The target is a MerR family transcriptional regulator from Erysipelotrichales, with the sequence: MEYTIKEVTKKYNLSASTLRYYEKEGLLPKIKKNQSNQRVYDDDDLSWLDIIMCMRKTGMTIAYIKNYIELCQEGDNTINQRYEIFLKQKEILLLQQQELEKNIETVNYKINLYKEKLLK

The starting nanobody, numbered sequentially along its chain, is: QVQLVESGGGSVQAGGSLRLSCAASGSTSGLFAMGWFRQAPGKEREGVAALFIVTGRTYYANSVKGRFTVSLDNAKNTVYLQMNSLKPEDTALYYCAAQALVTSPRFRAKNMDYWGQGTQVTVSA

Co-folded model of the target and the binder:
């Protein structure tokens, strides 16, 4: 089945500029164009979008997602390299968690200050 | 580890409906896709319907489009298959399956990491 860029943007709640950016950066390889030079997406392209969105949810940068997709396209001999990408992403997320905990402490302090003023 | 438990199979006359359920438990937060395969006697296991968990996109085999609907209840980690306008050709053992490790974007049996035990659907003429 084939989809227009308008159908894909609606389906994924993404802008057309985001889809073109993904193509430009190499995340969506081999997008075909029809005789009117309009992009045509197939079910395989949508499956790559599903992967991109899944990886975006883990907080991966576009560069990490590109590397991951390239490794997937190379086949099963890259499973160890894909594992390393997730190890690195976990390390990044743990650092972000640590910073989030510091921010929560700051907000809690402010909450307690105002809570005391409200009680007086 | 993910455990998949199907329910809702049974016997129905042609034109009838059934609703299959697949409850997922365990380490489910990393699942990429969940869906349904079926295997009729003497035939290979085939993909029926899938749901891609992050995006909500659905996929259907051509033989079931318009008749079957896959859906997800995130709160219960349960995937449903609503099967309407059933035909004798839909008679099969139906398996829930889940993909966590993305080695290929296609919803194919070889790409699934977890399988349920299967539930029988029988459609009589």
């Amino acid at each position: 089945m084939e989809y227009t860029i308008k159908e894909v943007t609606k389906k994924y709640n993404l802008s057309a500029s985001t889809l073109r950016y993904y193509e430009k950066e190499g995340l969506l390889p081999k997008i075909k164009k029809n005789q009117s030079n309009q992009r045509v997406y197939d079910d395989d392209d949508l499956s790559w979008l599903d992967i991109i969105m899944c990886m975006r949810k883990t907080g991966m940068t576009i560069a990490y997602i590109k590397n991951y997709i390239e490794l997937c396209q190379e086949g099963d001999n890259t499973i160890n390299q894909r594992y390393e990408i997730f190890l690195k992403q976990k390390e990044i997320l743990l650092l972000q968690q640590q910073e989030l905990e510091k921010n929560i402490e700051t907000v809690n302090y402010k909450i307690n200050l105002y809570k005391e003023k409200l009680l007086k | 580890q993910v455990q998949l438990v199907e329910s809702g199979g049974g016997s129905v006359q042609a034109g009838g409906s059934l609703r299959l359920s697949c409850a997922a438990s365990g380490s489910t937060s990393g699942l990429f896709a969940m869906g349904w395969f079926r295997q009729a006697p003497g035939k290979e296991r085939e993909g029926v319907a899938a749901l891609f968990i992050v995006t909500g996109r659905t996929y259907y085999a051509n033989s079931v489009k318009g008749r079957f609907t896959v859906s997800l209840d995130n709160a219960k980690n349960t995937v449903y298959l609503q099967m309407n306008s059933l035909k004798p050709e839909d008679t099969a053992l139906y398996y829930c399956a889940a993909q966590a490790l993305v080695t290929s974007p296609r919803f194919r049996a070889k790409n699934m990491d977890y399988w349920g035990q299967g539930t029988q659907v029988t459609v009589s003429a």

All structures and binding effects described here are computed predictions, and none has been measured.

The first design changes threonine 103 to aspartate in the nanobody's CDR3 and is expected to enhance affinity. Thr103 only grazes the target's Cys72, Asp76 and Arg82, whereas the aspartate rests against Cys72 and forms a salt bridge with Arg82. The benefit probably comes from placing a negative charge beside the arginine with little added bulk. This becomes the working design.

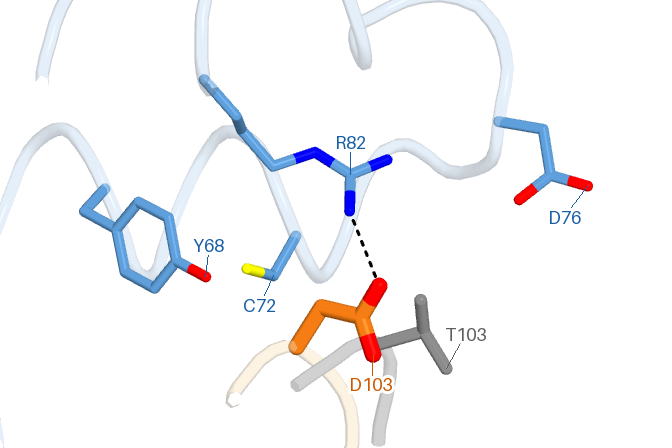
Threonine 103 to aspartate, with the old side chain in gray, the new one in orange, and target residues Tyr68, Cys72, Asp76 and Arg82 in blue. Dashes in these pictures mark polar contacts in a single prediction; the description keeps to bonds found in a majority of the models.

Changing phenylalanine 32 to tryptophan in CDR1 and arginine 57 to histidine in CDR2 is expected to reduce affinity. In the working design, Phe32 lies against the target's Asp50, Ile51 and Cys54. Arg57 makes a salt bridge to target Asp50, hydrogen bonds to Tyr12 and Ser47, and contacts with Lys11 and Leu46. A shorter, mostly neutral histidine would struggle to keep that network, but the new complex cannot be modelled reliably and neither change is isolated. Both are dropped.

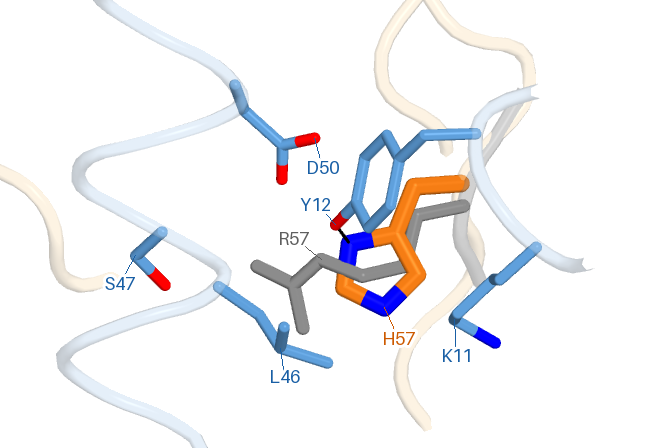
Arginine 57 to histidine, with target residues Lys11, Tyr12, Leu46, Ser47 and Asp50.

The next design changes phenylalanine 52 to isoleucine in CDR2 and valine 102 to proline in CDR3, and is expected to enhance affinity greatly. Ile52 touches target Asp50, as the phenylalanine does. Pro102 retains the valine's contact with target Ile51 and its backbone hydrogen bond to Tyr68, while trading Met55 for Cys54. These modest shifts do not explain so large an effect. Proline may stiffen the loop in a suitable shape, although either change could be responsible. Both enter the working design.

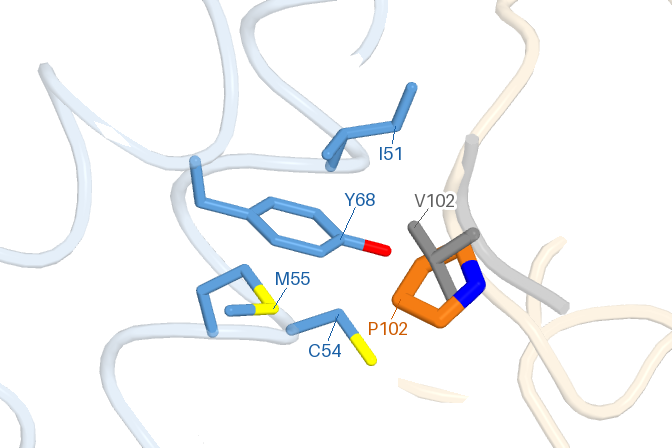
Valine 102 to proline, with target residues Ile51, Cys54, Met55 and Tyr68.

With threonine 55 to phenylalanine in CDR2 and aspartate 103 to glycine in CDR3, a large reduction in affinity is expected. Thr55 sits among the target's Tyr12, Asp50 and Met53 and hydrogen bonds to Asp50, while Asp103 pairs with target Arg82. No dependable structure emerges for the new design. It lacks both the hydroxyl and the carboxylate, so the loss of polar anchors on separate loops is a plausible cause. The working design stays as it is.

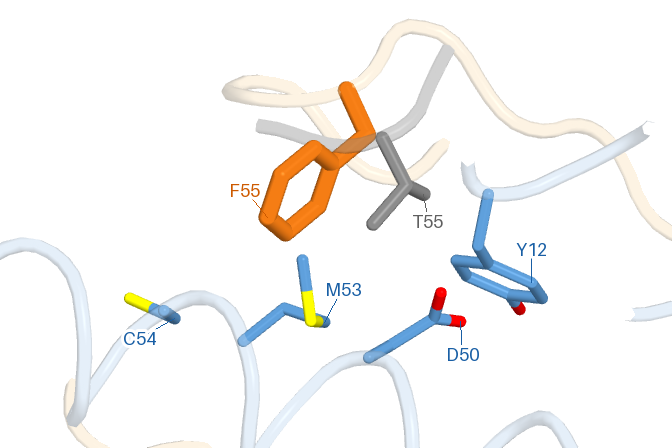
Threonine 55 to phenylalanine, with target residues Tyr12, Asp50, Met53 and Cys54.

Threonine 55 to isoleucine, combined with proline 105 to isoleucine in CDR3, is expected to reduce affinity. Ile55 still meets the target's Tyr12 and Met53 but loses Asp50, having no hydroxyl to offer it. Ile105 keeps the proline's contacts with target Ser47 and Trp48 and reaches Asp44, yet the backbone hydrogen bond to Ser47 disappears. The added nonpolar surface apparently does not repay the lost hydrogen bonds, and neither change is kept.

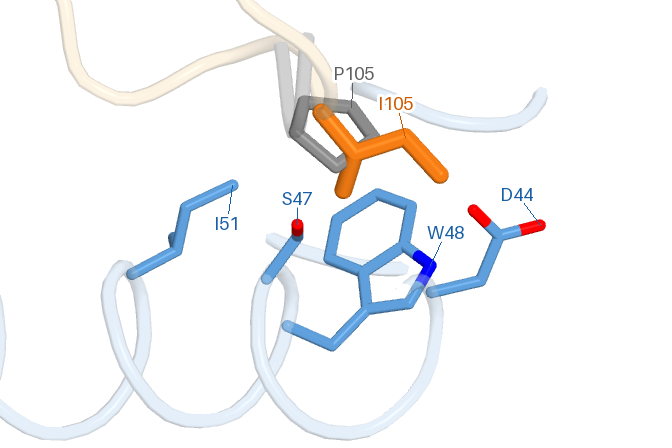
Proline 105 to isoleucine, with target residues Asp44, Ser47, Trp48 and Ile51.

On its own, threonine 55 to arginine is expected to reduce affinity sharply. Arginine could in principle pair with target Asp50, but the nanobody can no longer be placed with confidence. The long side chain probably does not fit where threonine nestles between the target's Tyr12, Asp50 and Met53. The working design retains Thr55.

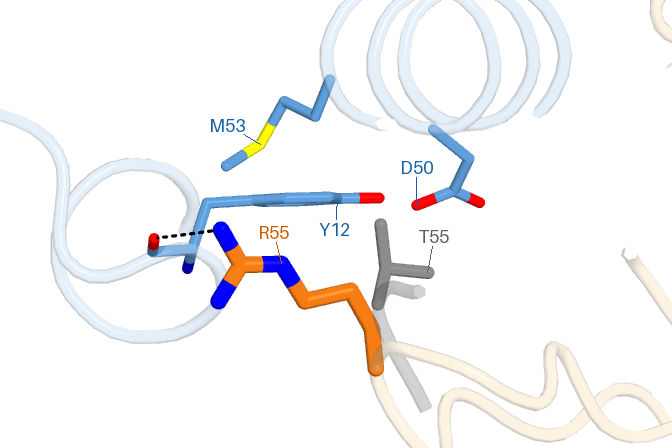
Threonine 55 to arginine, with target residues Tyr12, Asp50 and Met53.

A design carrying glycine 30 to aspartate in CDR1 and isoleucine 52 to tyrosine in CDR2 is expected to leave affinity essentially unchanged. Position 30 has no lasting contact with the target in either form, and Tyr52 meets target Asp50 as isoleucine does. Elsewhere, the nanobody's Ser29 gains a backbone hydrogen bond to target Lys57, and Pro102 loses touch with target Ile51. Position 52 thus seems able to hold a ring as well as a branched chain. Neither change is carried forward.

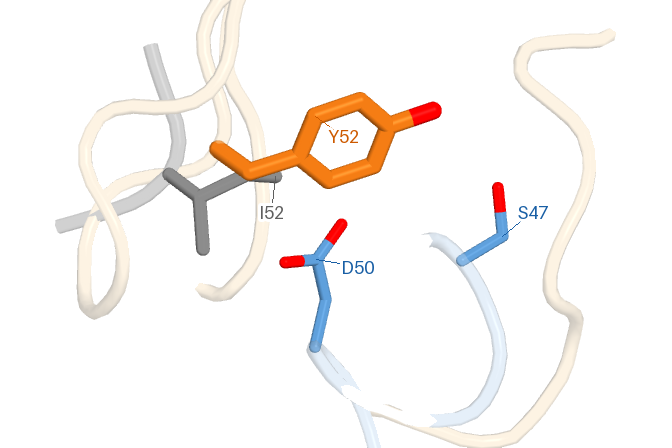
Isoleucine 52 to tyrosine, with target residues Ser47 and Asp50.

Together, phenylalanine 32 to tyrosine and threonine 55 to asparagine are expected to reduce affinity greatly. Tyr32 preserves the ring's contacts with target Asp50, Ile51 and Cys54. Asn55 still hydrogen bonds to Asp50 but gives up the close fit against the target's Tyr12, Asp50 and Met53. Its neighbor Val54 parts from target Cys54 and Lys57, and Arg57 exchanges a hydrogen bond to target Ser47 for one to the Leu46 backbone. This suggests that a hydrogen bond at position 55 is not enough, though Tyr32 may also contribute. The pair is discarded.

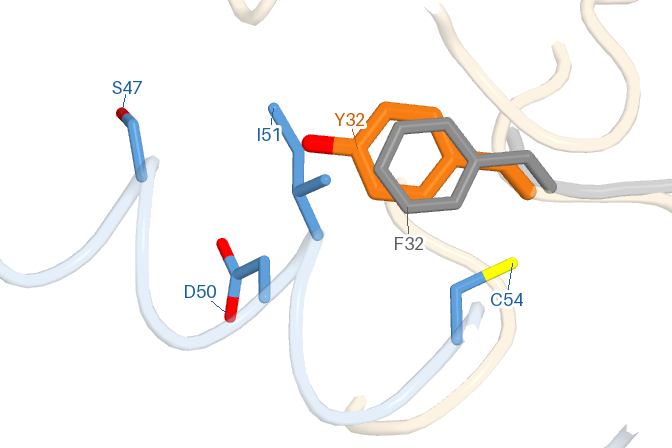
Phenylalanine 32 to tyrosine, with target residues Ser47, Asp50, Ile51 and Cys54.

Within CDR2, changing isoleucine 52 to arginine and threonine 55 to aspartate is expected to reduce affinity severely. Both original residues touch target Asp50, and the altered complex is too uncertain to read contacts from. Asp55 would put a negative charge where a hydroxyl bonds to that carboxylate, so repulsion is a reasonable guess, and Arg52 may add crowding. The working design is unchanged.

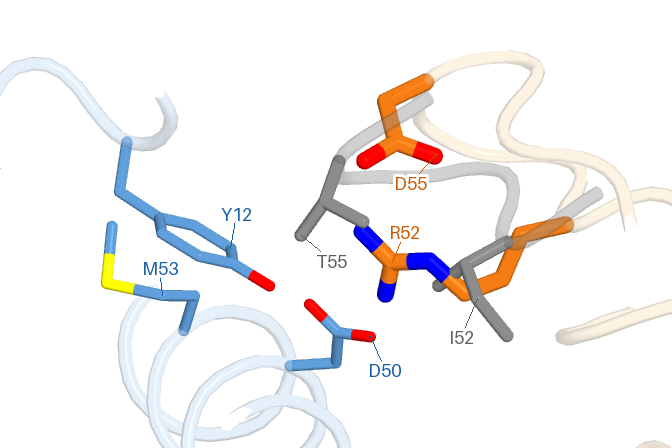
Threonine 55 to aspartate and isoleucine 52 to arginine, with target residues Tyr12, Asp50 and Met53.

The single change of arginine 106 to tyrosine in CDR3 is expected to reduce affinity greatly. Arg106 forms a salt bridge with target Asp44, which the uncharged tyrosine only brushes. Along the loop, Pro105 loses its backbone hydrogen bond to target Ser47 and Pro102 leaves target Cys54. New contacts appear, from Tyr59 to target Ser47 and from Leu101 to target Cys54 and Met55, but evidently do not compensate. The charge pair may help position CDR3, and Arg106 stays.

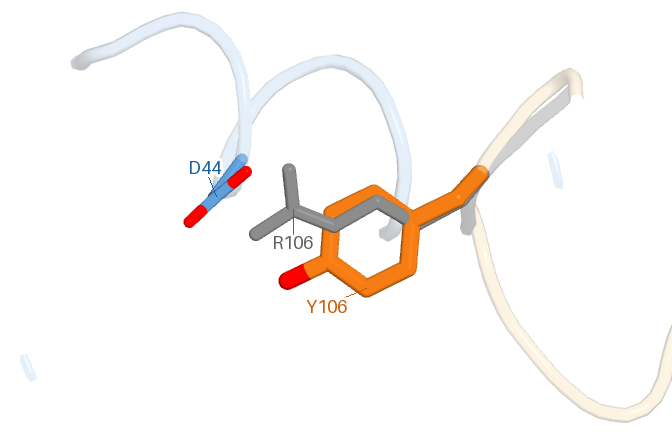
Arginine 106 to tyrosine, with target residue Asp44.

For arginine 57 to glycine with proline 105 to valine, the expectation is much reduced affinity. Glycine gives up the arginine's salt bridge to target Asp50, hydrogen bond to Ser47 and contact with Leu46, leaving only a faint touch on Lys11. Val105 remains against target Ser47 and Trp48 but lacks the backbone hydrogen bond to Ser47. Stripping polar bonds from this helical stretch of the target is the likely cost, and both changes are set aside.

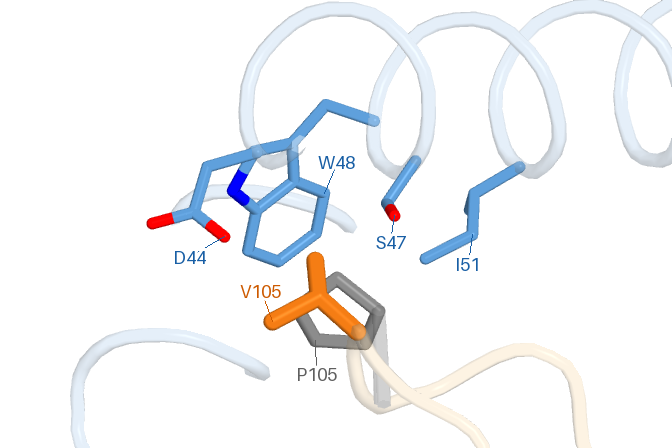
Proline 105 to valine, with target residues Asp44, Ser47, Trp48 and Ile51.

Changing threonine 28 to valine in CDR1 and tyrosine 59 to lysine in CDR2 is expected to enhance affinity. The contacts do not show why. Neither original residue engages the target steadily, nor does Val28, and Lys59 merely skims target Ser47, while Pro102 loses its contact with target Ile51. A positive charge may suit a target surface bearing Asp43, Asp44 and Asp50, but the effects of the two changes cannot be separated. Both join the working design.

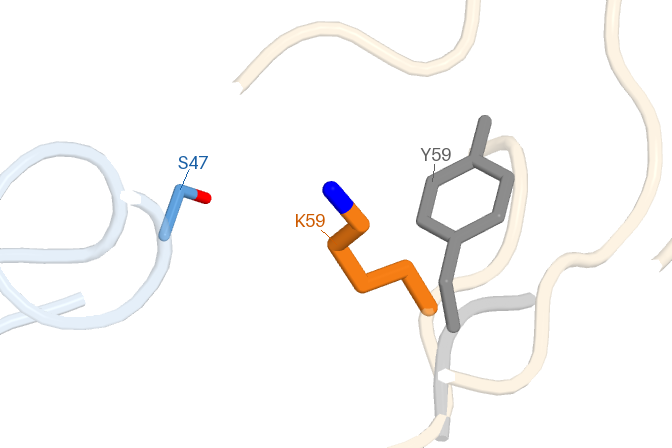
Tyrosine 59 to lysine, with target residue Ser47.

Threonine 55 to phenylalanine, now made alone, is expected to reduce affinity strongly. The ring lies against target Asp50, Met53 and Cys54, without the threonine's hydrogen bond to Asp50 or its contact with Tyr12. Val54 loses target Met53, and CDR3 contacts shift as well: Pro105 leaves target Ile51, Pro102 exchanges Cys54 for Ile51, and Leu101 reaches target Phe86. A bulky ring seems both to remove a polar anchor and to disturb the wider fit. The change is not adopted.

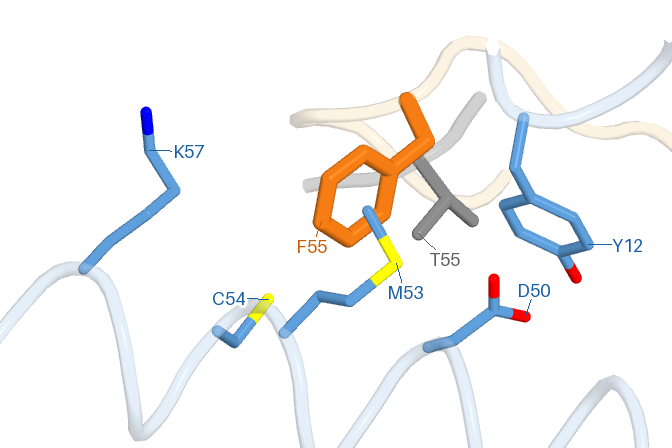
Threonine 55 to phenylalanine, with target residues Tyr12, Asp50, Met53, Cys54 and Lys57.

Phenylalanine 32 to valine and aspartate 103 to glutamate, made together, are expected to reduce affinity. Glu103 keeps both the salt bridge to target Arg82 and the contact with Cys72. Val32, however, reaches only target Cys54, whereas phenylalanine also covers Asp50 and Ile51. Pro102 loses target Cys54 too. The smaller side chain at position 32 is the likelier cause, although it is not tested alone. The working design keeps Phe32 and Asp103.

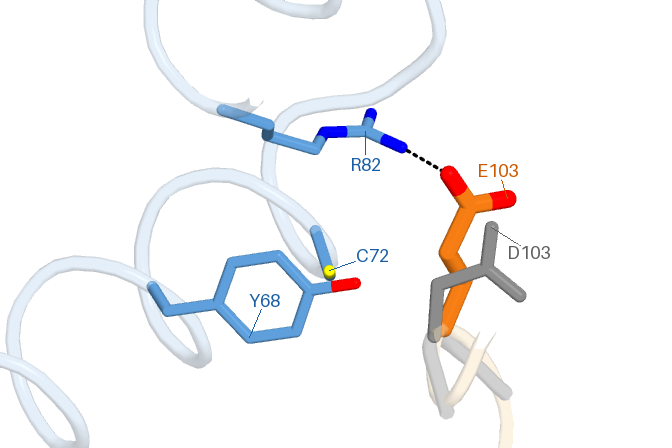
Aspartate 103 to glutamate, with target residues Tyr68, Cys72 and Arg82.

When the only change is threonine 55 to leucine, reduced affinity is expected. Leucine touches target Asp50, Met53, Cys54 and Lys57, but loses Tyr12 and the hydrogen bond to Asp50. The adjacent Val54 separates from target Met53 and Cys54, and Arg57 trades target Leu46 for Tyr12. Even a new salt bridge from Lys59 to target Asp50 does not offset this, which suggests that threonine's compact shape and hydroxyl are hard to replace. Thr55 remains.

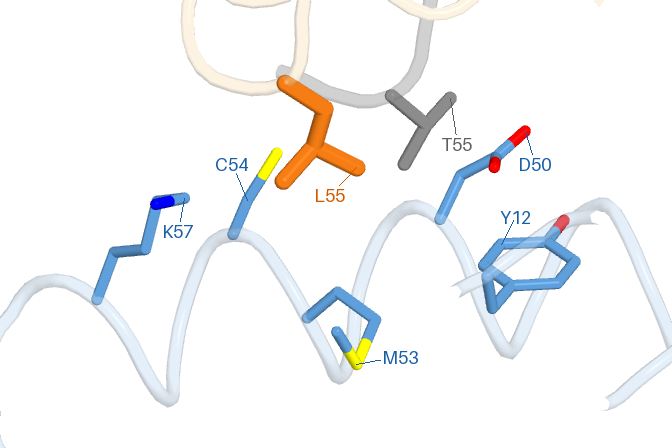
Threonine 55 to leucine, with target residues Tyr12, Asp50, Met53, Cys54 and Lys57.

A design with valine 54 to leucine in CDR2 and proline 102 to leucine in CDR3 is expected to reduce affinity. Leu54 meets the same target residues as valine, namely Met53, Cys54 and Lys57, although Thr55 loses its own contact with Met53. Leu102 touches target Cys54 and Tyr68 but forfeits Met55 and the backbone hydrogen bond to Tyr68. Either a looser CDR3 or crowding in CDR2 could account for the result. Neither leucine is retained.

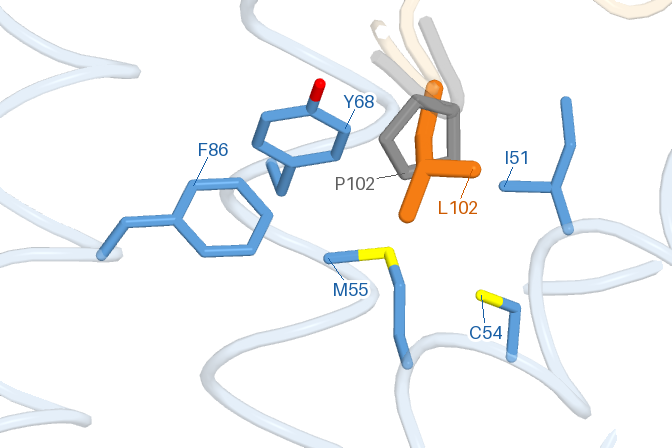
Proline 102 to leucine, with target residues Ile51, Cys54, Met55, Tyr68 and Phe86.

Changing arginine 106 to leucine is expected to reduce affinity. Leucine settles against target Ser47, and the salt bridge with Asp44 is gone. Nearby, Pro105 comes away from target Ser47 and Trp48, Ser104 takes up contact with Trp48, and Pro102 exchanges target Cys54 for Ile51. Asp103 also lies near the like charge of target Asp76. As with tyrosine at this position, removing the positive charge appears to unsettle the loop, so the working design keeps arginine.

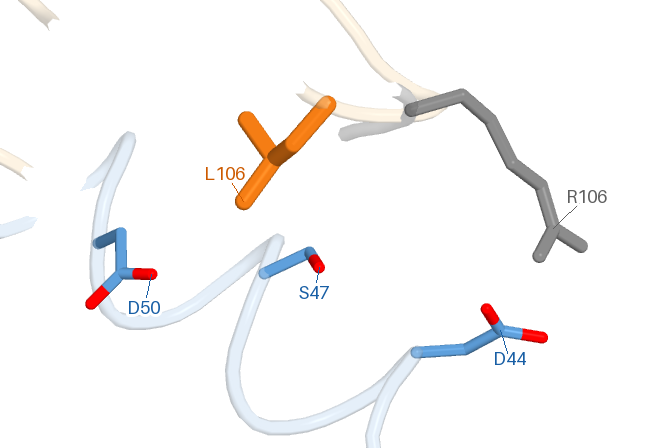
Arginine 106 to leucine, with target residues Asp44, Ser47 and Asp50.

In CDR2, arginine 57 to tyrosine and lysine 59 to tyrosine are together expected to reduce affinity greatly. In the working design, Arg57 forms salt bridges with target Asp43 and Asp50 and lies along Leu46, whereas Tyr57 contacts Tyr12 and Met53. Tyr59 engages the target more than lysine does, touching Lys11 and Asp50 and hydrogen bonding to Tyr12 and Asp50. These neutral contacts apparently cannot replace positive charge facing an acidic surface. Both changes are dropped.

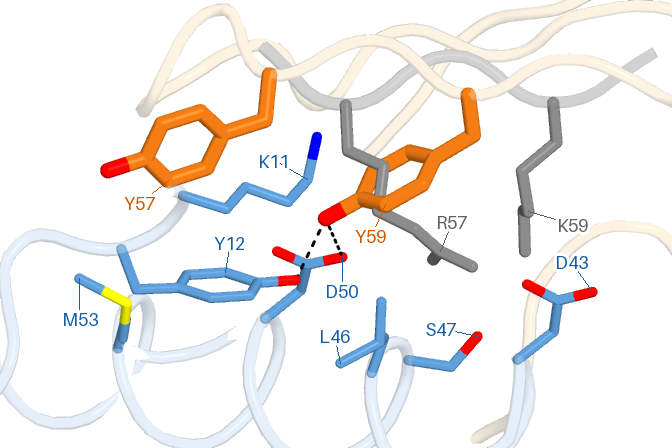
Arginine 57 to tyrosine and lysine 59 to tyrosine, with target residues Lys11, Tyr12, Asp43, Leu46, Ser47, Asp50 and Met53.

The best design overall carries threonine 28 to valine, phenylalanine 52 to isoleucine, tyrosine 59 to lysine, valine 102 to proline and threonine 103 to aspartate. Together these are expected to enhance affinity greatly over the starting nanobody, with moderate confidence in the modelled interface. Its sequence is: QVQLVESGGGSVQAGGSLRLSCAASGSVSGLFAMGWFRQAPGKEREGVAALIIVTGRTKYANSVKGRFTVSLDNAKNTVYLQMNSLKPEDTALYYCAAQALPDSPRFRAKNMDYWGQGTQVTVSA

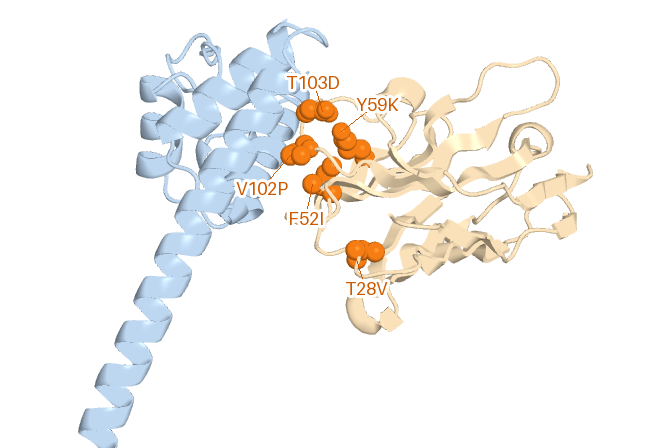
The whole final complex, with the target in pale blue, the nanobody in pale orange, and side chains that differ from the start as orange spheres.

Against this target, the predictions favor a binder that matches the charges around a largely helical site and covers the nonpolar surface between them. On the nanobody, that means arginine at 57 for the target's Asp43 and Asp50, arginine at 106 for Asp44, and an acidic residue at 103 for Arg82. Position 55 is best served by threonine, which is compact enough to fit against target Tyr12 and Met53 while hydrogen bonding to Asp50. The nanobody's Phe32, Val54, Pro102 and Pro105 cover the target's Trp48, Ile51, Met53, Cys54 and Met55, with the backbone at 102 bonded to target Tyr68. An aromatic ring at 32, a small branched chain at 54 and prolines at 102 and 105 look suitable, though that evidence comes only from paired changes. Position 52 appears more tolerant.

The predictions disfavor larger or charged residues at 55, neutral replacements for either arginine, and changes that trade a salt bridge or hydrogen bond for extra nonpolar bulk.